Substitutions in a nanobody against a bacterial HTH araC/xylS-type domain-containing protein

The target was a bacterial HTH araC/xylS-type domain-containing protein: MDGIAIGTDVVGEGKGAGRHPDSKLDGQAPTPTSGLPQARLQRVTQHIQSNLHRGLPLAELSAVVNMSPYHFARLFKRSTSVPPHRFVVRQRIDAAATLLTDPEWSIQAIAKAVGFRRASHFTNTFRRITGATPSVYRNRRRGK

The starting binder was this nanobody, numbered sequentially rather than by an antibody scheme: EVQLVESGGGLVQAGGSLRLSCVASGIEFNQVAMAWYRQPPGNERDWVATIVGYLKIYADSVKGRFTVSRDNAKNTLYLQMNSLEPEDTATYYCWDPERRIWGQGTLVTVSS

All structures and binding effects described here were computed, and none was measured.

The first mutant carried P97K in the binder's CDR3, and the predicted outcome was a large decline in binding. The proline had rested against target D102. With lysine, the nanobody could not be placed reliably, so there were no new contacts to read. A lysine beside an aspartate might have formed a salt bridge, but perhaps the site was too enclosed for a long, charged side chain. The starting design remained the current lead.

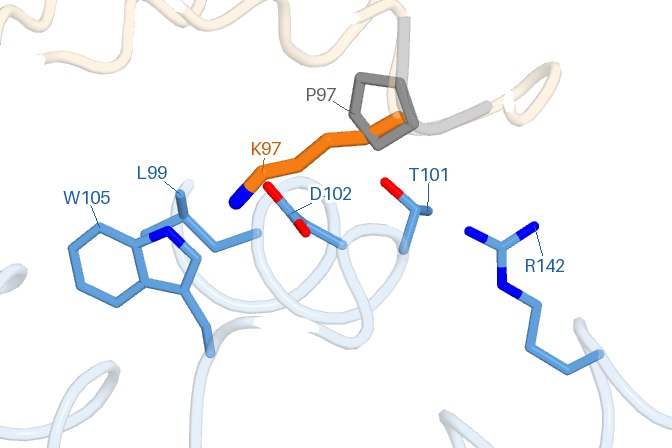
P97K overlaid on the earlier pose near target L99, T101, D102, W105 and R142, with the old side chain gray, the new one orange and target residues blue. Here and below, any dashes link polar atoms that lie close in one sampled model; the description keeps to bonds found in a majority of the models.

I57L, in CDR2, seemed to help predicted binding. Isoleucine had lain against a hydrophobic patch formed by target L99, W105 and A113, and leucine met the same residues. Moving the branch one carbon farther from the backbone may have improved the fit. This mutant became the current lead.

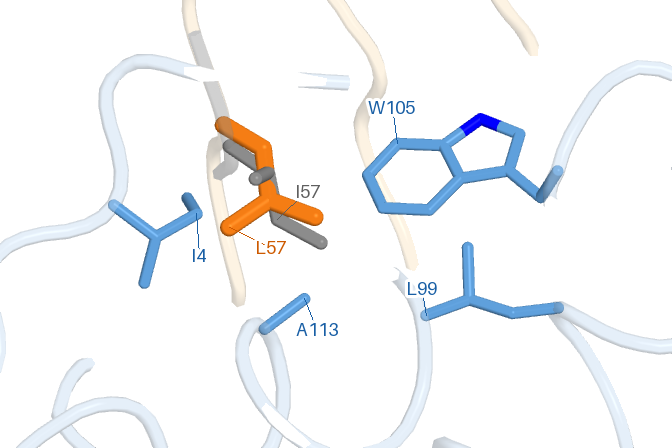
I57L beside target I4, L99, W105 and A113.

Next door, Y58N made the nanobody bind far worse in the model. The tyrosine had made no lasting contact with the target, and the mutant had no dependable placement, so the contacts did not explain the loss. The ring may have supported CDR2 from within the nanobody. Tyrosine was kept.

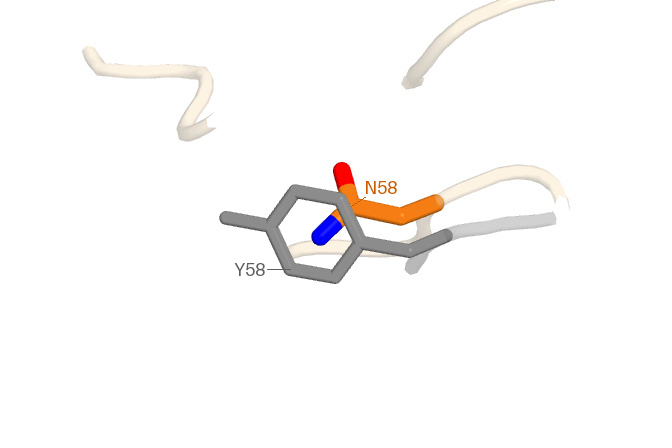
Y58N, with no target residue near enough to be drawn.

According to the model, A59N probably did not alter affinity. Neither alanine nor asparagine at this CDR2 position engaged the target consistently, which suggested a site outside the working interface. The substitution was not carried forward.

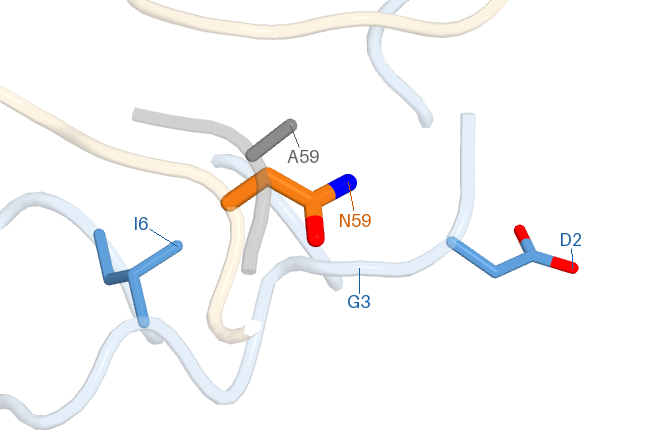
A59N with target D2, G3 and I6.

R100Y was then made in CDR3, and the result was a steep fall in predicted binding. The binder's arginine had sat close to target R142, a pairing of like charges that would ordinarily repel. Yet replacing it with a neutral ring left no convincing model of the complex. The contacts did not reveal what the arginine contributed, but it stayed in the current lead.

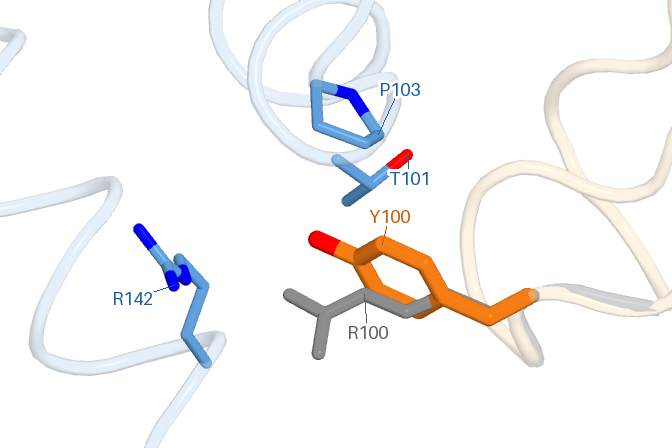
R100Y overlaid on the earlier pose, near target T101, P103 and R142.

W95I, also in CDR3, appeared to hurt modelled binding. Tryptophan had donated a hydrogen bond to target D102, whereas isoleucine, shorter and without a side-chain donor, lost regular contact with the target. Binder E98 gained a contact with target T101, apparently too little to compensate. The aspartate probably needed its polar partner, and tryptophan was retained.

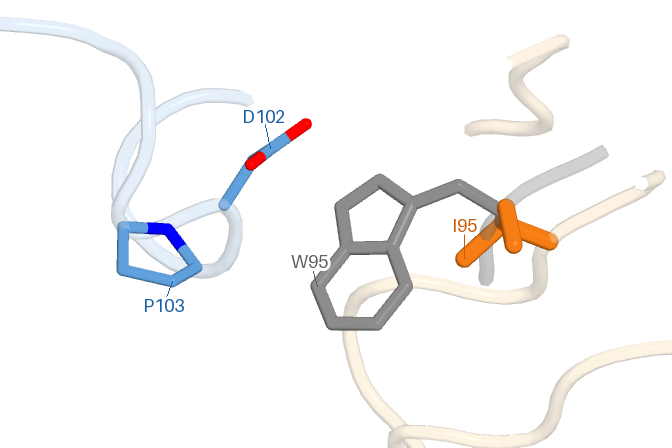
W95I next to target D102 and P103.

Y54F, in CDR2, made the nanobody a weaker predicted binder. In the current lead, tyrosine had lain along a target helix, across Q46, Q49 and S50. Phenylalanine, lacking only the hydroxyl, stayed against the glutamines but no longer reached the serine. Reduced coverage of the helix may have accounted for the decline, and the substitution was dropped.

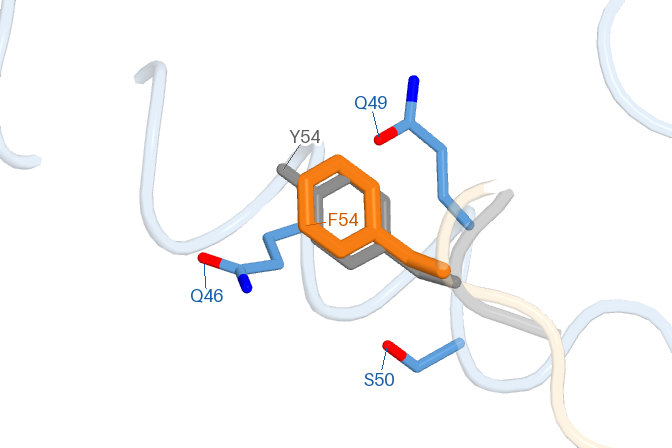
Y54F alongside target Q46, Q49 and S50.

By the calculation, E98Q in CDR3 probably raised affinity. The glutamate had formed a salt bridge with target R141, while glutamine only grazed target T101 and R141, so the contacts alone did not account for the gain. One possibility was that the ion pair had not repaid the cost of drawing water away from the carboxylate. The current lead now carried I57L+E98Q.

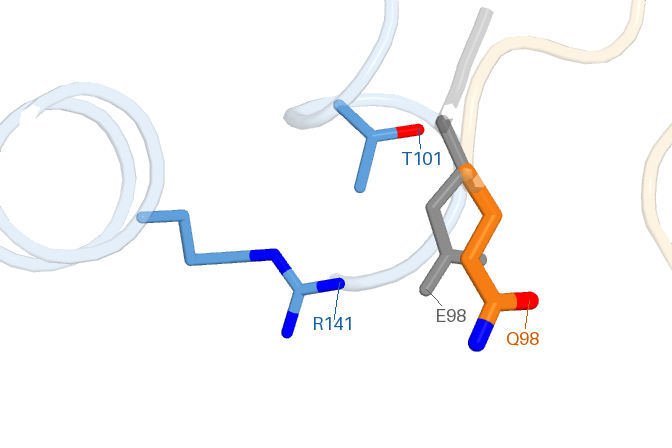
E98Q near target T101 and R141.

The next substitution was T50K in CDR2, and its computed effect was a decline in binding. Threonine had only brushed target L99 and W105. Lysine leaned on target W105 and formed a salt bridge with target D102, which on paper was the richer interaction. Confining a charge beside the hydrophobic patch may have cost more than the bridge returned. Threonine stayed.

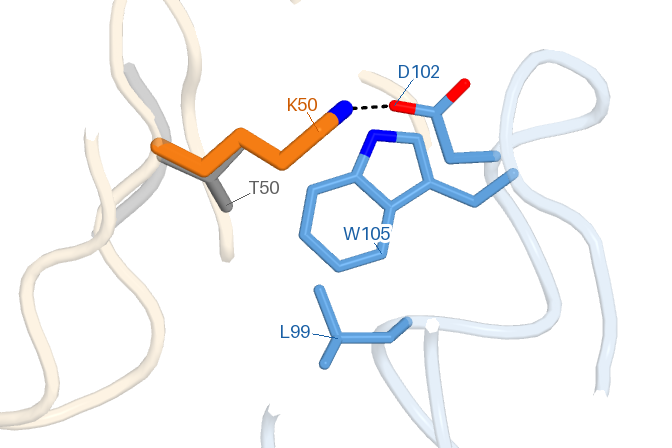
T50K with target L99, D102 and W105.

P97L, in CDR3, looked helpful to predicted binding. In the current lead, proline had contacted target T101 and D102. Leucine kept the contact with the aspartate, reached target L99 and made a backbone hydrogen bond to target T101. Elsewhere, binder Y54 gained a hydrogen bond to target Q46. Replacing proline frees a backbone NH, and leucine also offered more nonpolar surface to the hydrophobic patch, so either feature could have helped. The current lead became I57L+P97L+E98Q.

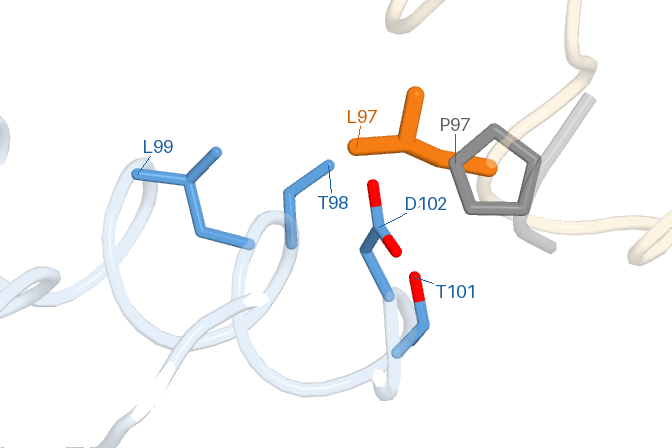
P97L among target T98, L99, T101 and D102.

R100P left the nanobody binding far worse in the prediction. By this stage the binder's arginine was hydrogen-bonded to the backbone of target T101 and lay against target R142. The proline mutant settled into no trustworthy arrangement with the target. Proline could not donate such a bond and may also have distorted CDR3, and the current lead was unchanged.

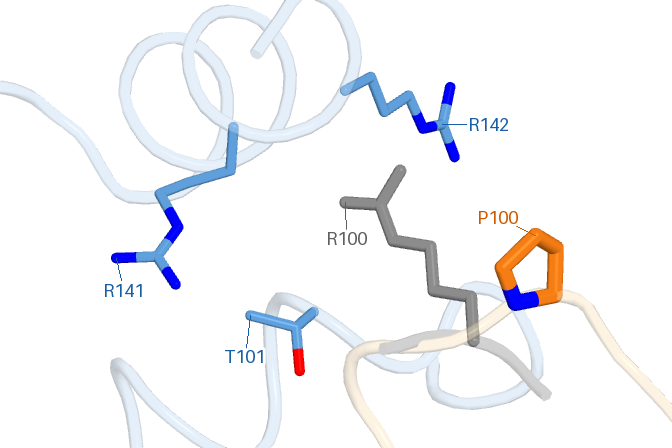
R100P overlaid on the earlier pose, with target T101, R141 and R142.

The model indicated that L57Y probably lowered affinity sharply. Like leucine, tyrosine contacted target L99, W105 and A113, and it added a hydrogen bond to the backbone of that alanine. Lost contacts therefore could not explain the result. The larger, more polar ring may have fitted poorly into a patch suited to an aliphatic side chain. Leucine was kept.

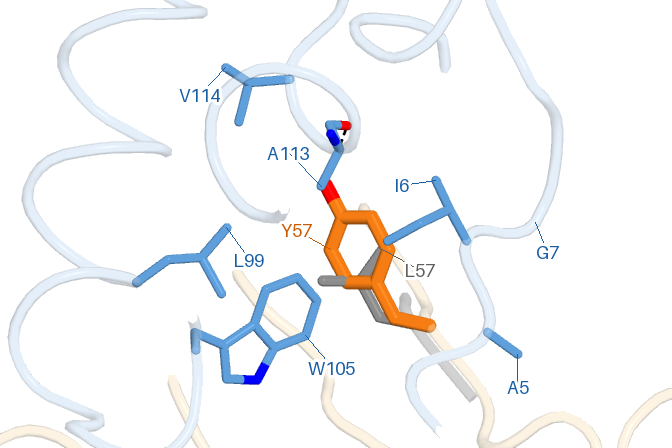
L57Y with target L99, W105, A113, V114 and the stretch from A5 to G7.

With L97F, the outcome was a large drop in expected binding. Phenylalanine preserved leucine's contacts with target L99 and D102, but the backbone hydrogen bond to target T101 disappeared. The bulkier ring plausibly pushed CDR3 out of the position that bond required. Leucine stayed here too.

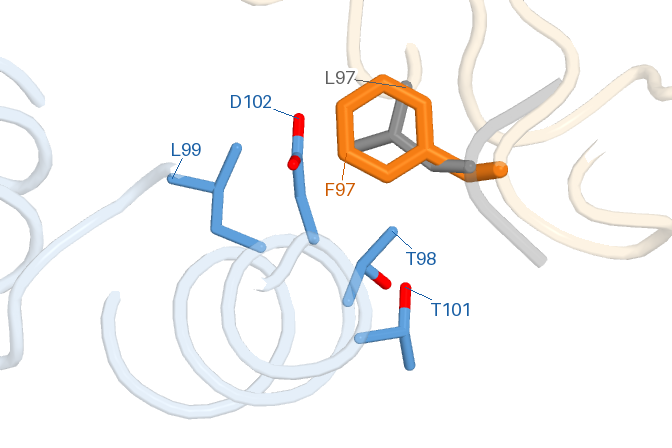
L97F among target T98, L99, T101 and D102.

R100D seemed to hurt predicted binding badly. Where arginine had reached the backbone of target T101 and contacted target R142, the aspartate mutant gave no credible binding geometry. A negative charge might have been expected to suit the neighboring target arginines, but aspartate lacked both the reach and the hydrogen-bond donors of the original side chain, which may have mattered more. It was not adopted.

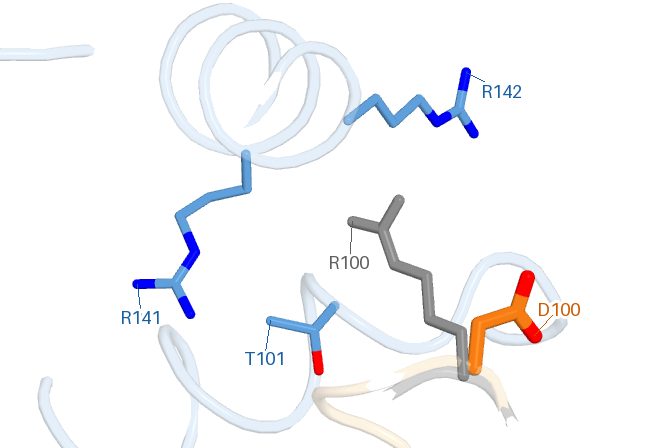
R100D overlaid on the earlier pose, with target T101, R141 and R142.

Y54F, repeated on a current lead that now included P97L+E98Q, made the nanobody bind about the same in the model. It removed the hydrogen bond to target Q46, but this time the ring kept its contacts with target Q46, Q49 and S50. Set beside the earlier attempt, this suggested that covering the helix mattered more than the hydroxyl's bond, and that the same substitution could behave differently in different backgrounds. It was not carried forward.

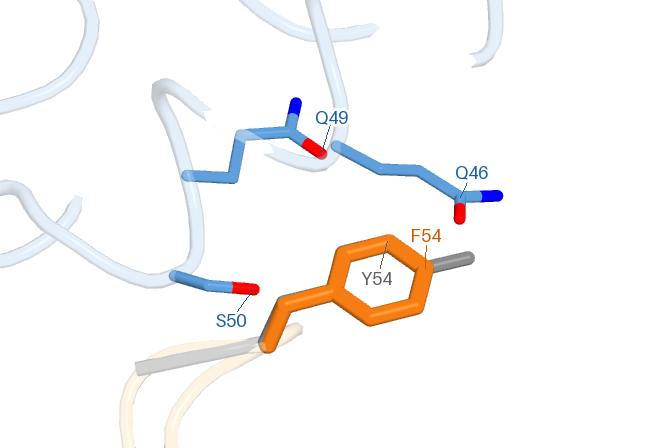
Y54F in the later background, alongside target Q46, Q49 and S50.

As modelled, Y54L probably boosted affinity. Leucine likewise gave up the hydrogen bond to target Q46 while staying against target Q46, Q49 and S50. Since phenylalanine had just touched the same residues without benefit, the difference may have been shape, with a smaller, more flexible side chain settling better onto the helix. Y54L joined the current lead.

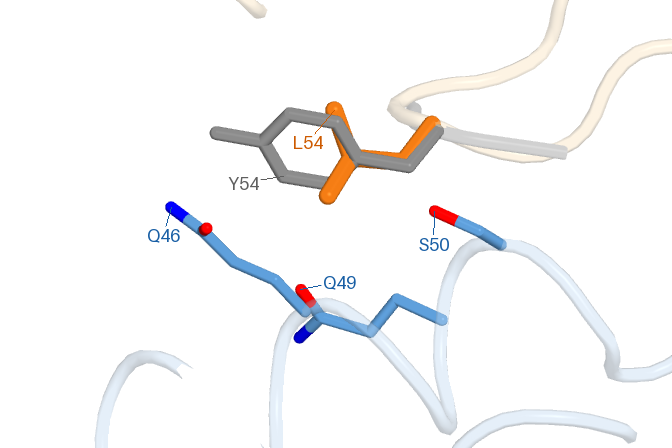
Y54L alongside target Q46, Q49 and S50.

R100Q was introduced into that design, and predicted binding declined. Here the arginine had made only glancing contact with target T101, R141 and R142, whereas glutamine formed a hydrogen bond to the backbone of target T101. The contacts thus did not explain the loss. Glutamine's length and donor group may have made it less damaging than tyrosine, proline or aspartate had been in earlier backgrounds, but arginine was retained.

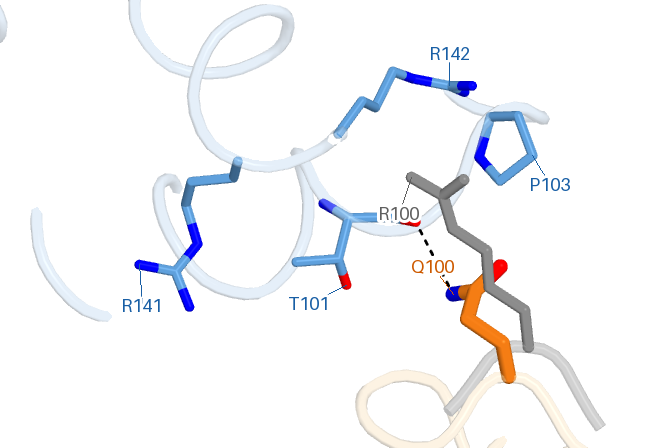
R100Q near target T101, P103, R141 and R142.

The best design overall was Y54L+I57L+P97L+E98Q, which had a confidently modelled interface and was predicted to bind far better than the starting nanobody. Its sequence was: EVQLVESGGGLVQAGGSLRLSCVASGIEFNQVAMAWYRQPPGNERDWVATIVGLLKLYADSVKGRFTVSRDNAKNTLYLQMNSLEPEDTATYYCWDLQRRIWGQGTLVTVSS

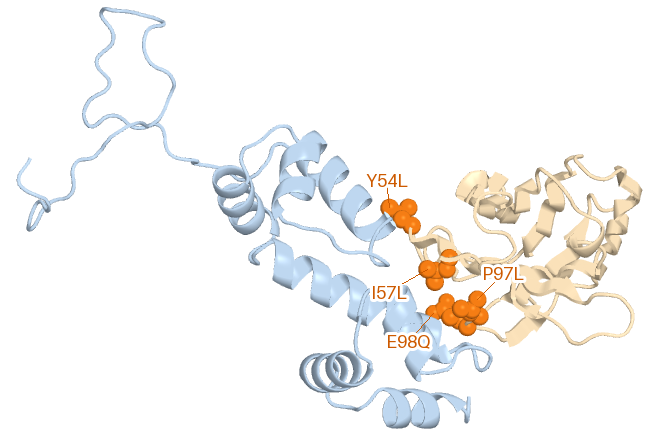
The whole final complex, with the target pale blue, the binder pale orange and the side chains of Y54L+I57L+P97L+E98Q as orange spheres.

Taken together, the predictions favored medium-sized aliphatic side chains at the main packing sites. Leucine did best among the residues tried at binder position 54, against target Q46, Q49 and S50, at 57, on target L99, W105 and A113, and at 97, where it met target L99 and D102 and allowed a backbone hydrogen bond to target T101. Target D102 took hydrogen bonds from binder Y37 and W95, and keeping the donor at 95 was favored. The remaining contacts came from binder Y37 against target E104, binder W47 against target W105, binder V52 against target A95, T98 and L99, and binder L55 against target L52 and H53, although none of these four positions was varied.

Around that core, the predictions preferred neutral glutamine to glutamate at binder position 98, and favored keeping binder Y58 and R100 despite their sparse or absent contacts. They argued against aromatic rings at 57 and 97 and against lysine at 50 and 97. On this surface, an added salt bridge or hydrogen bond was an unreliable guide to predicted affinity, and side-chain size and shape appeared to count for more.